# A nanobody against a mixed surface on HigB

The site on HigB, an mRNA interferase from Desulfovibrionales, poses a chemical problem: its strands and loops put greasy side chains close to charged and polar ones. A binder must cover the former without stripping water from the latter and leaving them unpartnered. All structures and binding effects described here come from prediction, not from experiment.

Target sequence: MAGMNVLSRKTLNCYCEKYAEARGNLLAWYDLVSKKRYANHAELKKDFPSADHIGGTRYVFNIKGNNFRLIVWIRFEVGQMYVKWFGTHAEYDKIKAAEVPYDDPCH

Starting nanobody: QVQLQESGGGLVEAGGSLRLSCLGSGLTDRFFVMGWFRQAPGKEREFVASITKRGSSTNYADSVKGRFTISRDNAKNTVYLQMSSLKPEDTAVYYCAGFVDDDRLVWGQGTQVTVSS

In silico complex, binder last:
């Protein structure tokens, strides 16, 4: 398998429409993770030093510096990433990141 | 208790078609993404296809794009994988999987698909 399977590009495209100023950075994140298989968090942090484990299988990435947060479920053993939530830093401060349910931006 | 049960596997000739079904029980309305994986002997389990709860978003492995279609019938708690133009390299045990909001990944027991040349 060439890289992580990200569920889904459609979800990311909808976030790009909602947060146009983050589009380039979010799609760059997608391009990087879909081209490389990560076996664990340590390998992930080599490419994404600011990525943090926030509980269970949930990880958070900084997108466009500190301006945006991306919450992703990661199953390293099967190479799966699932985009759970994306928003501004201010929006992130208002949620419980370890418990946030799936956000559906494609409405 | 959440459980997934695959069916529809079997022996099919190359170029043929087969439809797999995955019946969910328990908390199936909590599966926000469901999908199919496969594992050939001596190989790692690989992603095949996934579909969101509403069915509005699908994703496919490059190796199956254009040949396989995933669909979902929420009223029947069932996810389908329609496989067409089957090749011998599609031979594998096919597993249904579901992602639940509490970070659980639930697997079915698998169904064998064998494509003869």
């Amino acid at each position: 398998m060439a890289g992580m399977n990200v569920l889904s590009r459609k979800t990311l495209n909808c976030y790009c429409e909602k947060y146009a100023e983050a589009r380039g950075n979010l799609l760059a994140w997608y391009d990087l993770v879909s081209k490389k298989r990560y076996a664990n968090h340590a390998e992930l942090k080599k490419d994404f030093p600011s990525a943090d484990h926030i509980g269970g299988t949930r990880y958070v990435f900084n997108i466009k510096g500190n301006n945006f947060r991306l919450i992703v479920w990661i199953r390293f053993e099967v190479g799966q990433m699932y985009v759970k939530w994306f928003g501004t830093h201010a929006e992130y401060d208002k949620i419980k990141a370890a418990e946030v349910p799936y956000d559906d931006p494609c409405h | 208790q959440v459980q997934l049960q695959e069916s529809g596997g079997g022996l099919v000739e190359a170029g043929g078609s087969l439809r797999l079904s995955c019946l969910g029980s328990g908390l199936t309305d909590r599966f926000f993404v469901m999908g199919w994986f496969r594992q050939a002997p001596g190989k790692e389990r690989e992603f095949v296809a996934s579909i969101t709860k509403r069915g509005s978003s699908t994703n496919y492995a490059d190796s199956v794009k254009g040949r396989f279609t995933i669909s979902r019938d929420n009223a029947k708690n069932t996810v389908y994988l329609q496989m067409s133009s089957l090749k011998p390299e599609d031979t594998a045990v096919y597993y249904c999987a579901g992602f639940v909001d509490d970070d659980r990944l639930v697997w079915g027991q698998g169904t064998q698909v064998t494509v003869s040349s």

Numbering is sequential along each chain, with no antibody scheme. Every mutation is in the nanobody, and each mutant is built on and compared with the working design, the best so far.

At the start, the nanobody's CDR1 and CDR3 loops cover target Trp73 and Tyr82, CDR2 hydrogen bonds near the target's N-terminus, and framework aromatics lie against target Asn5, Val78 and Gln80.

## p.Val33Tyr and p.Leu105Asn

This pair is predicted to weaken binding. In the starting nanobody, CDR1 Val33 rests on target Tyr82 and CDR3 Leu105 on target Arg75. The mutant enlarges one and makes the other polar, but has no reliable pose to show which matters.

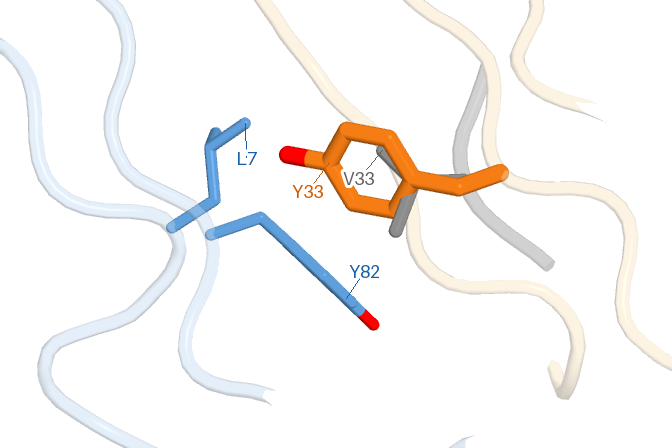
p.Val33Tyr on the earlier pose, with the old side chain gray, the new one orange, and target Leu7 and Tyr82 blue. Here and below, any dashes link polar atoms that lie close in one sampled model; only those that persist from model to model count as bonds in the text.

## p.Phe32Leu and p.Ser56Gln

Predicted affinity is lower with these two mutations. The nanobody's Phe32 lies against target Trp73 and Tyr82, while its CDR2 Ser56 makes a backbone hydrogen bond to target Lys10. Leucine may cover those rings less well, though the mutant's placement is uncertain.

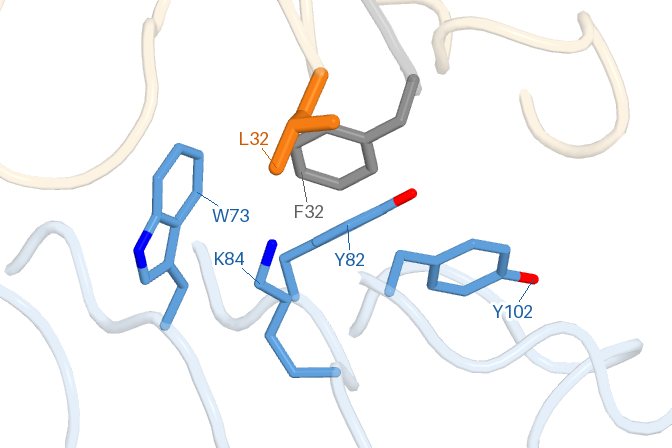
p.Phe32Leu with target Trp73, Tyr82, Lys84 and Tyr102.

## p.Asn59Glu and p.Asp101Leu

The mutant scores below the working design in predicted binding. Nanobody Asn59, in CDR2, hydrogen bonds to target Asn5, and CDR3 Asp101 grazes target Arg58, Trp73 and Lys84. Losing either the amide or an acid near two positive charges could hurt; no dependable pose emerges.

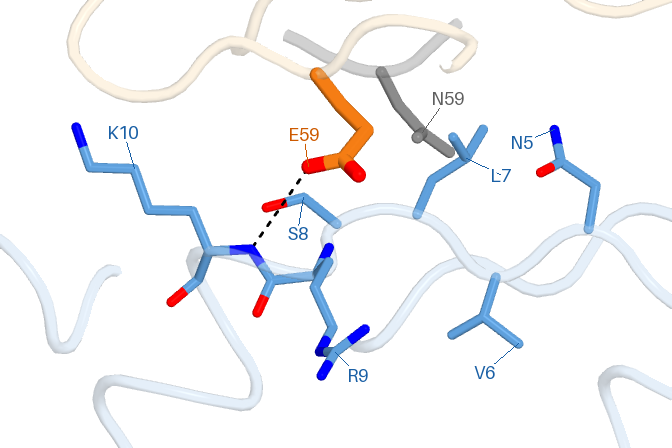
p.Asn59Glu beside target residues Asn5 through Lys10.

## p.Phe32Met and p.Asp103Glu

Together these are predicted to diminish binding. Nanobody Asp103, in CDR3, forms a salt bridge with target Arg58 and both touches and hydrogen bonds to target Trp73. Lengthening it may upset that geometry, but the Phe32 ring also goes, and the new contacts are unresolved.

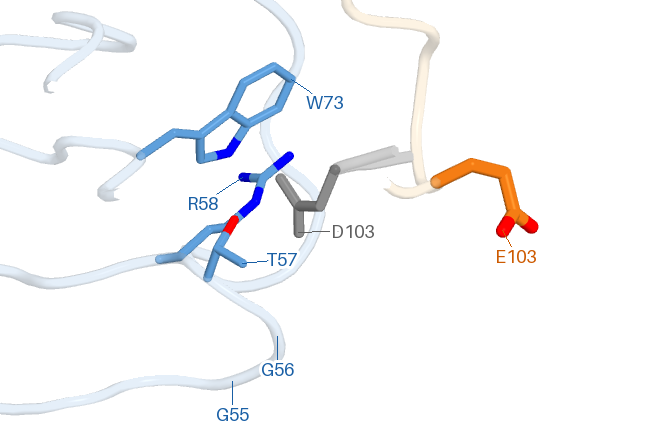
p.Asp103Glu on the earlier pose, near target Thr57, Arg58 and Trp73.

## p.Asp101Tyr

Alone, this mutation is predicted to be damaging. A bulky neutral ring replaces the acid that lightly touches target Arg58 and Lys84. The mutant cannot be placed with confidence, but I suspect that this basic patch prefers a negative charge.

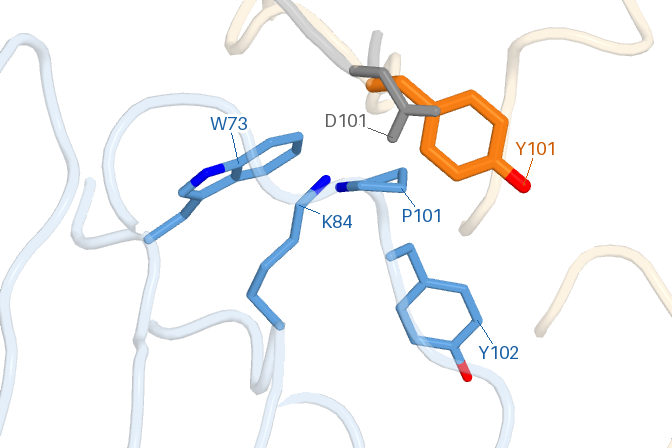
p.Asp101Tyr with target Trp73, Lys84 and Tyr102.

## p.Asp101Glu and p.Leu105Val

This pair is predicted to strengthen binding greatly, and the mutant becomes the working design. Where aspartate only grazes the surface, nanobody Glu101 forms salt bridges with target Arg58 and Lys84, lies against target Trp73, and makes backbone hydrogen bonds to target Thr57 and Trp73. The extra methylene plausibly brings the charge within reach of both bases.

Nanobody Val105 keeps only slight contact with target Arg75 and Glu77. Elsewhere, nanobody Asp102 gains hydrogen bonds to target Thr57, nanobody Thr52 meets target Tyr82, and nanobody Asp103 loses its hydrogen bond to target Trp73. The contacts point to the glutamate, although neither mutation is tested alone.

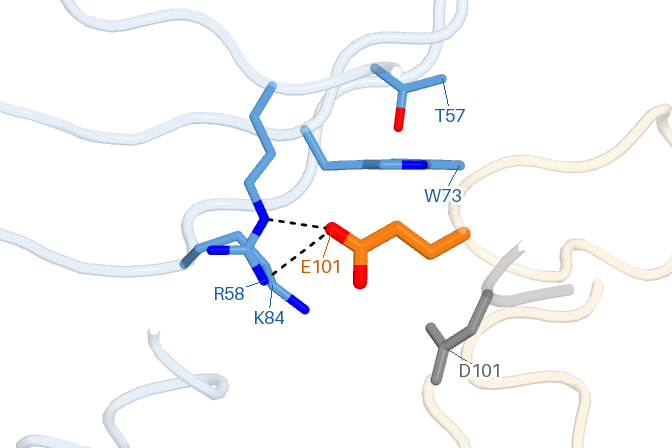
p.Asp101Glu, with the old binder laid onto the new pose, among target Thr57, Arg58, Trp73 and Lys84.

## p.Phe32Pro and p.Arg54His

Predicted affinity is far lower, and the pose becomes unreliable. Proline removes the ring covering target Trp73 and Tyr82 and constrains the CDR1 backbone. Histidine largely removes a CDR2 positive charge that brushes target Asp104. Either could contribute.

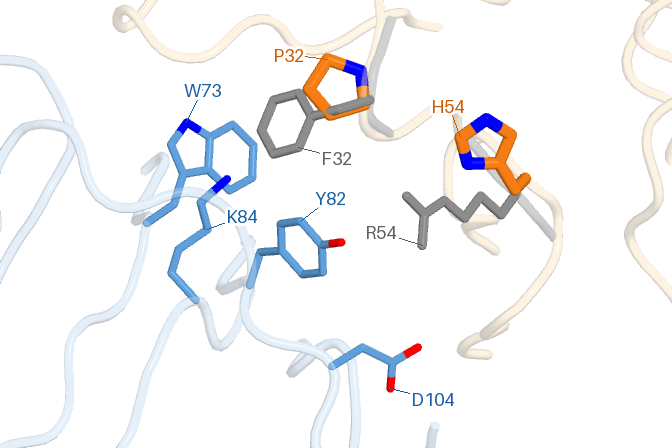
p.Phe32Pro and p.Arg54His on the earlier pose, with target Trp73, Tyr82, Lys84 and Asp104.

## p.Ser50Phe and p.Ser57Arg

These mutations are predicted to be severely damaging. Both CDR2 serines sit close to the target, Ser50 against its Leu7 and Ser57 hydrogen bonded to its Ser8. Two much larger side chains may crowd this stretch, though no trustworthy pose confirms it.

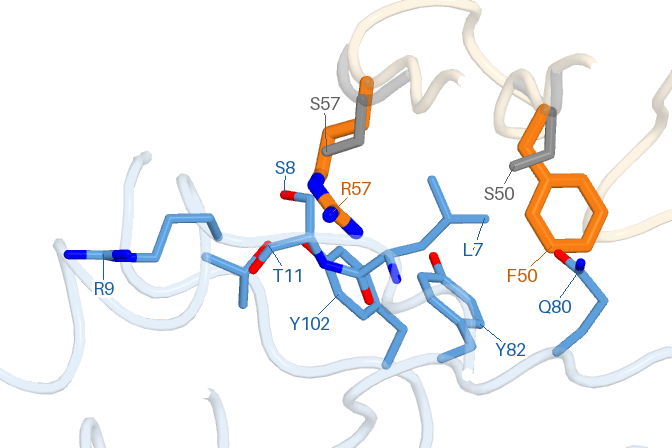
p.Ser50Phe and p.Ser57Arg on the earlier pose, near target Leu7, Ser8, Arg9 and Tyr82.

## p.Asn59Asp

This small change is predicted to weaken binding sharply. Nanobody Asn59 now only skims target Asn5, Val6 and Leu7, so its contacts hardly explain the loss, and the mutant's are undetermined. Aspartate has nearly the same shape, which suggests that the added charge or missing hydrogen bond donor matters.

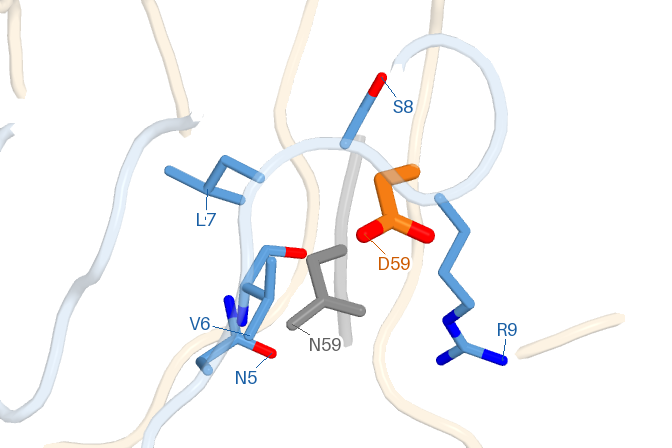
p.Asn59Asp beside target residues Asn5 through Arg9.

## p.Phe32Val and p.Glu101Pro

In predicted binding, this mutant falls far below the working design, with no credible pose. Proline cannot make the salt bridges to target Arg58 and Lys84, and it lacks a backbone NH. Valine simultaneously shrinks the cover over target Trp73 and Tyr82, so the cost may be shared.

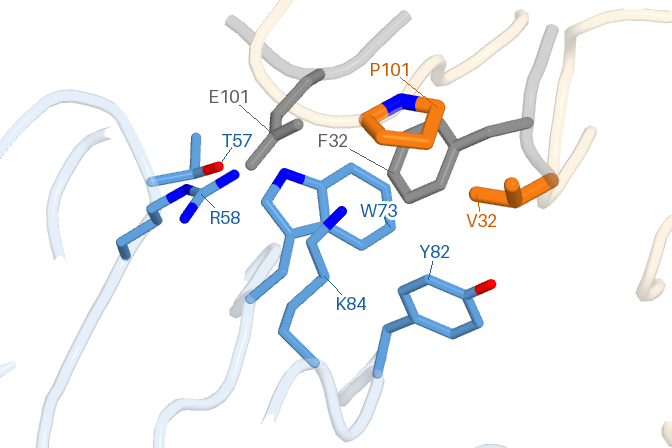
p.Phe32Val and p.Glu101Pro with target Thr57, Arg58, Trp73, Tyr82 and Lys84.

## p.Asn59Trp

Tryptophan here is predicted to diminish binding greatly, leaving the pose uncertain. It replaces an amide lightly touching target Asn5 through Leu7. Taken with the aspartate result, this suggests that the edge of that strand wants something both compact and neutral.

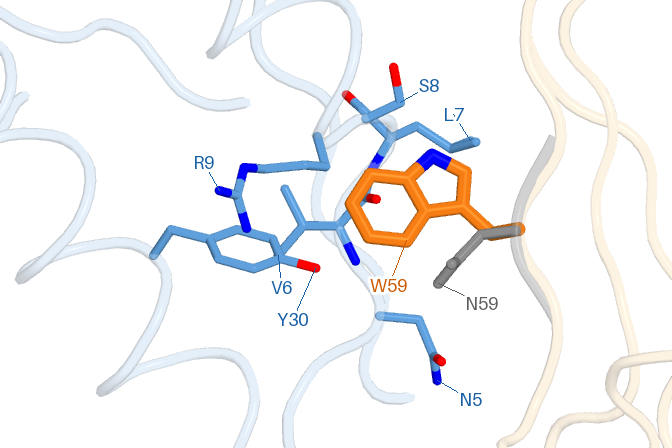
p.Asn59Trp on the earlier pose, near target Asn5, Val6, Leu7 and Tyr30.

## p.Phe99Trp

Predicted affinity is much lower with the larger ring. Nanobody Phe99, in CDR3, fits against target Trp73, Val78 and Gln80. The mutant has no convincing placement; perhaps that space holds one ring but not two fused ones.

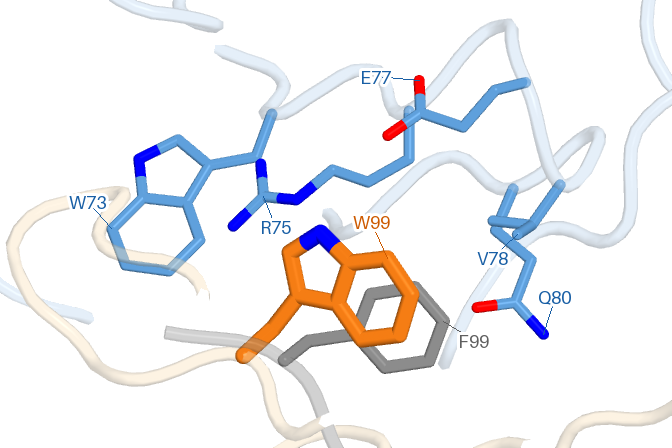
p.Phe99Trp among target Trp73, Arg75, Val78 and Gln80.

## p.Lys53Ser and p.Arg104Asp

The combination is predicted to be highly damaging. Nanobody Lys53, in CDR2, has no consistent target contact, and CDR3 Arg104 only brushes target Arg75. The net charge becomes more negative, but these sparse contacts and the mutant's uncertain pose leave the result unexplained.

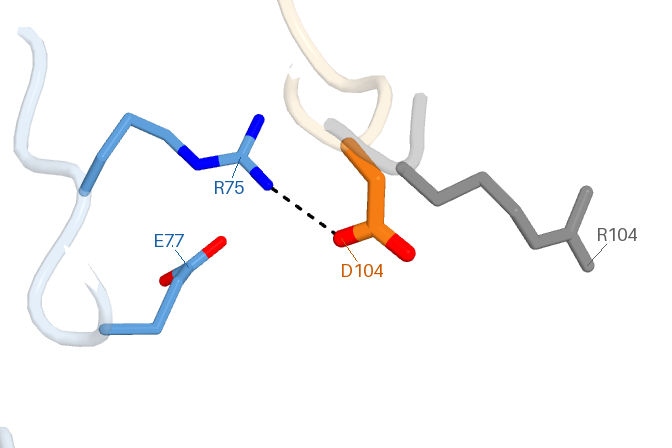
p.Arg104Asp near target Arg75 and Glu77.

## p.Val33Trp and p.Ser56Asp

This mutant scores far below the working design in predicted binding. Nanobody Val33 now rests on target Leu7 and Tyr82, while nanobody Ser56 just reaches target Lys10. The indole may be too large, but without a firm pose the aspartate cannot be excluded.

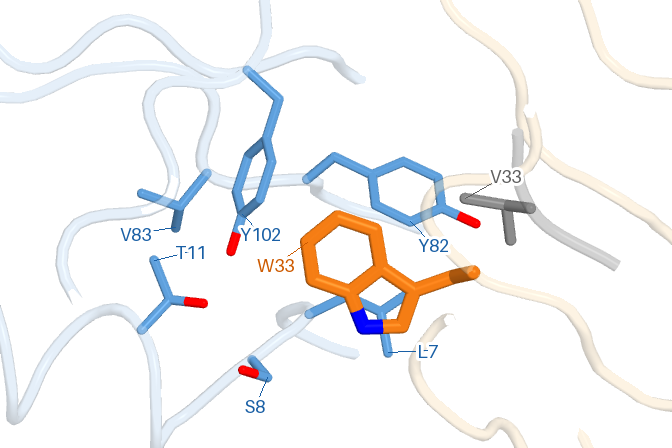
p.Val33Trp with target Leu7, Ser8, Thr11 and Tyr82.

## p.Gly55Asp and p.Arg104Pro

These two are predicted to boost binding greatly, and both enter the working design. CDR2 Gly55 has no steady contact, whereas Asp55 forms a salt bridge with Lys10 on a target helix. Nanobody Pro104 grazes target Arg75 as the arginine does, but may stiffen CDR3 and relieve repulsion between like charges.

In CDR2, Ser50 gains a hydrogen bond to target Asn5, Asn59 settles against that same residue, and Arg54 meets target Tyr102, while Ser57 loses its hydrogen bond to target Ser8. The credit cannot be divided between the mutations.

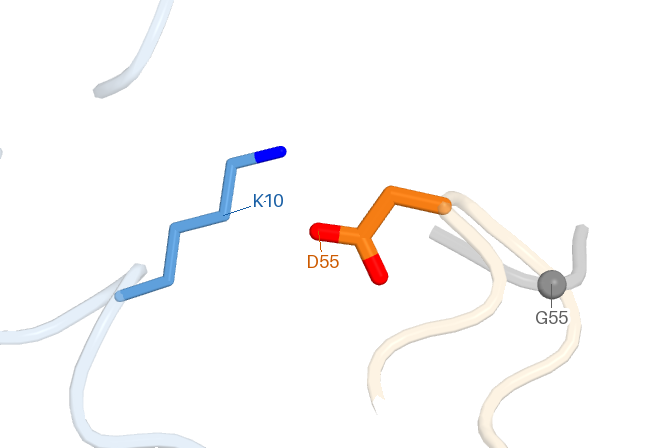
p.Gly55Asp with target Lys10.

## p.Val33Tyr

On this background, tyrosine is predicted to be tolerated, with about the same affinity, and the working design stays. The ring keeps valine's contacts with target Leu7 and Tyr82, adds target Trp73 and Gln80, and hydrogen bonds to the latter. Nanobody Val100 and Val105 gain contacts with target Arg75, while nanobody Asn59 loses its packing on target Asn5. The cost of desolvating the hydroxyl may cancel the gains.

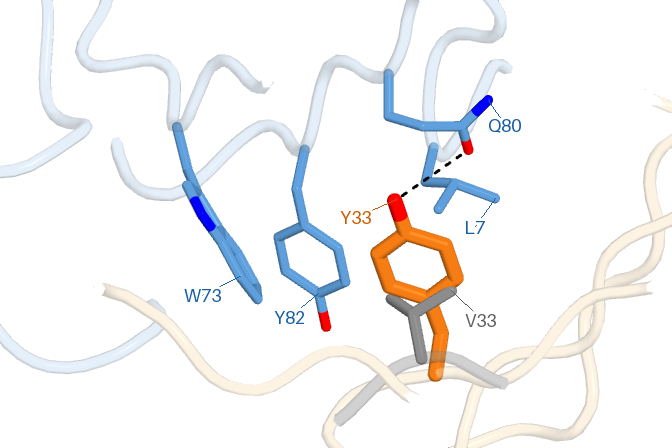
p.Val33Tyr among target Leu7, Trp73, Gln80 and Tyr82.

## p.Val33Phe

Phenylalanine is predicted to be advantageous and joins the working design. Like tyrosine, it extends valine's contacts with target Leu7 and Tyr82 to target Trp73 and Gln80, presumably filling the space without the cost of burying a hydroxyl. The gain comes even though nanobody Asn59 loses its packing on target Asn5, and nanobody Glu101 a backbone hydrogen bond to target Arg75.

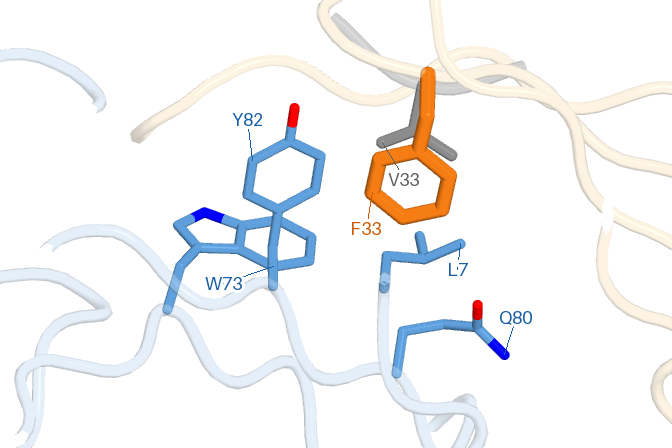
p.Val33Phe among target Leu7, Trp73, Gln80 and Tyr82.

## p.Ser50Tyr

This mutation is predicted to weaken binding severely. The nanobody trades a hydrogen bond to target Asn5 for ring contact with target Leu7. Its Phe32 also loses target Tyr82, and its Phe99 loses target Trp73 and Gln80. The ring probably props the surfaces apart, consistent with the earlier mutant carrying phenylalanine here.

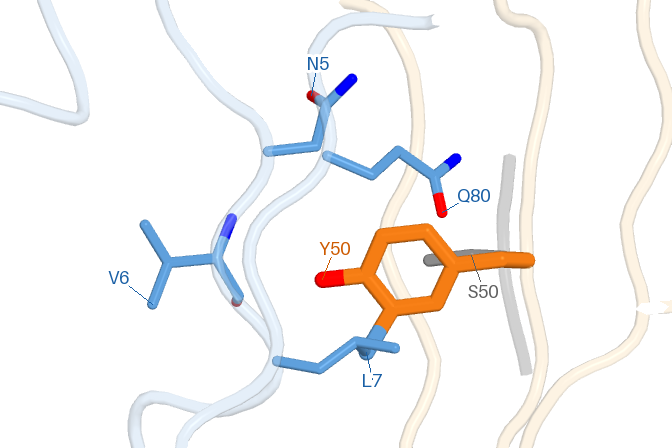
p.Ser50Tyr with target Asn5, Val6, Leu7 and Gln80.

## What HigB asks of a binder

The best design carries p.Val33Phe, p.Gly55Asp, p.Asp101Glu, p.Arg104Pro and p.Leu105Val. It has a confidently modelled interface and is predicted to bind far better than the starting nanobody.

Final sequence: QVQLQESGGGLVEAGGSLRLSCLGSGLTDRFFFMGWFRQAPGKEREFVASITKRDSSTNYADSVKGRFTISRDNAKNTVYLQMSSLKPEDTAVYYCAGFVEDDPVVWGQGTQVTVSS

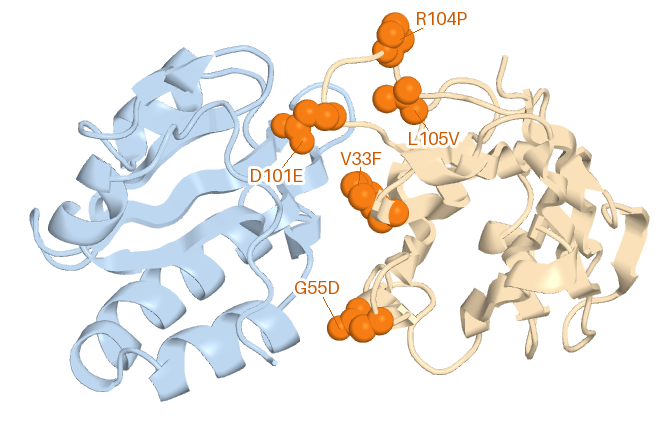
The final complex, with the target pale blue, the nanobody pale orange and the side chains that differ from the start as orange spheres.

The predictions favor an aromatic center, with nanobody Phe32, Phe33 and Phe99 covering target Leu7, Trp73, Gln80 and Tyr82, and framework Phe37 and Trp107 against target Val78. Phenylalanine is preferred to valine or tyrosine at position 33, and to tryptophan at 99. Every mutant lacking Phe32 has lower predicted affinity, though each also carries a second mutation.

Around that center, they favor well-placed opposite charges: nanobody Glu101 reaching target Arg58 and Lys84, nanobody Asp55 meeting target Lys10, and nanobody Arg54 paired with target Asp104. The two acids arrive alongside Val105 and Pro104, so their individual contributions remain inferred.

Along the target's N-terminal strand, the preference is for small, neutral polar groups: nanobody Ser50 and Asn59 both hydrogen bond to target Asn5. The predictions argue against a ring at nanobody position 50, an acid or indole at 59, and loss of the acid at 101.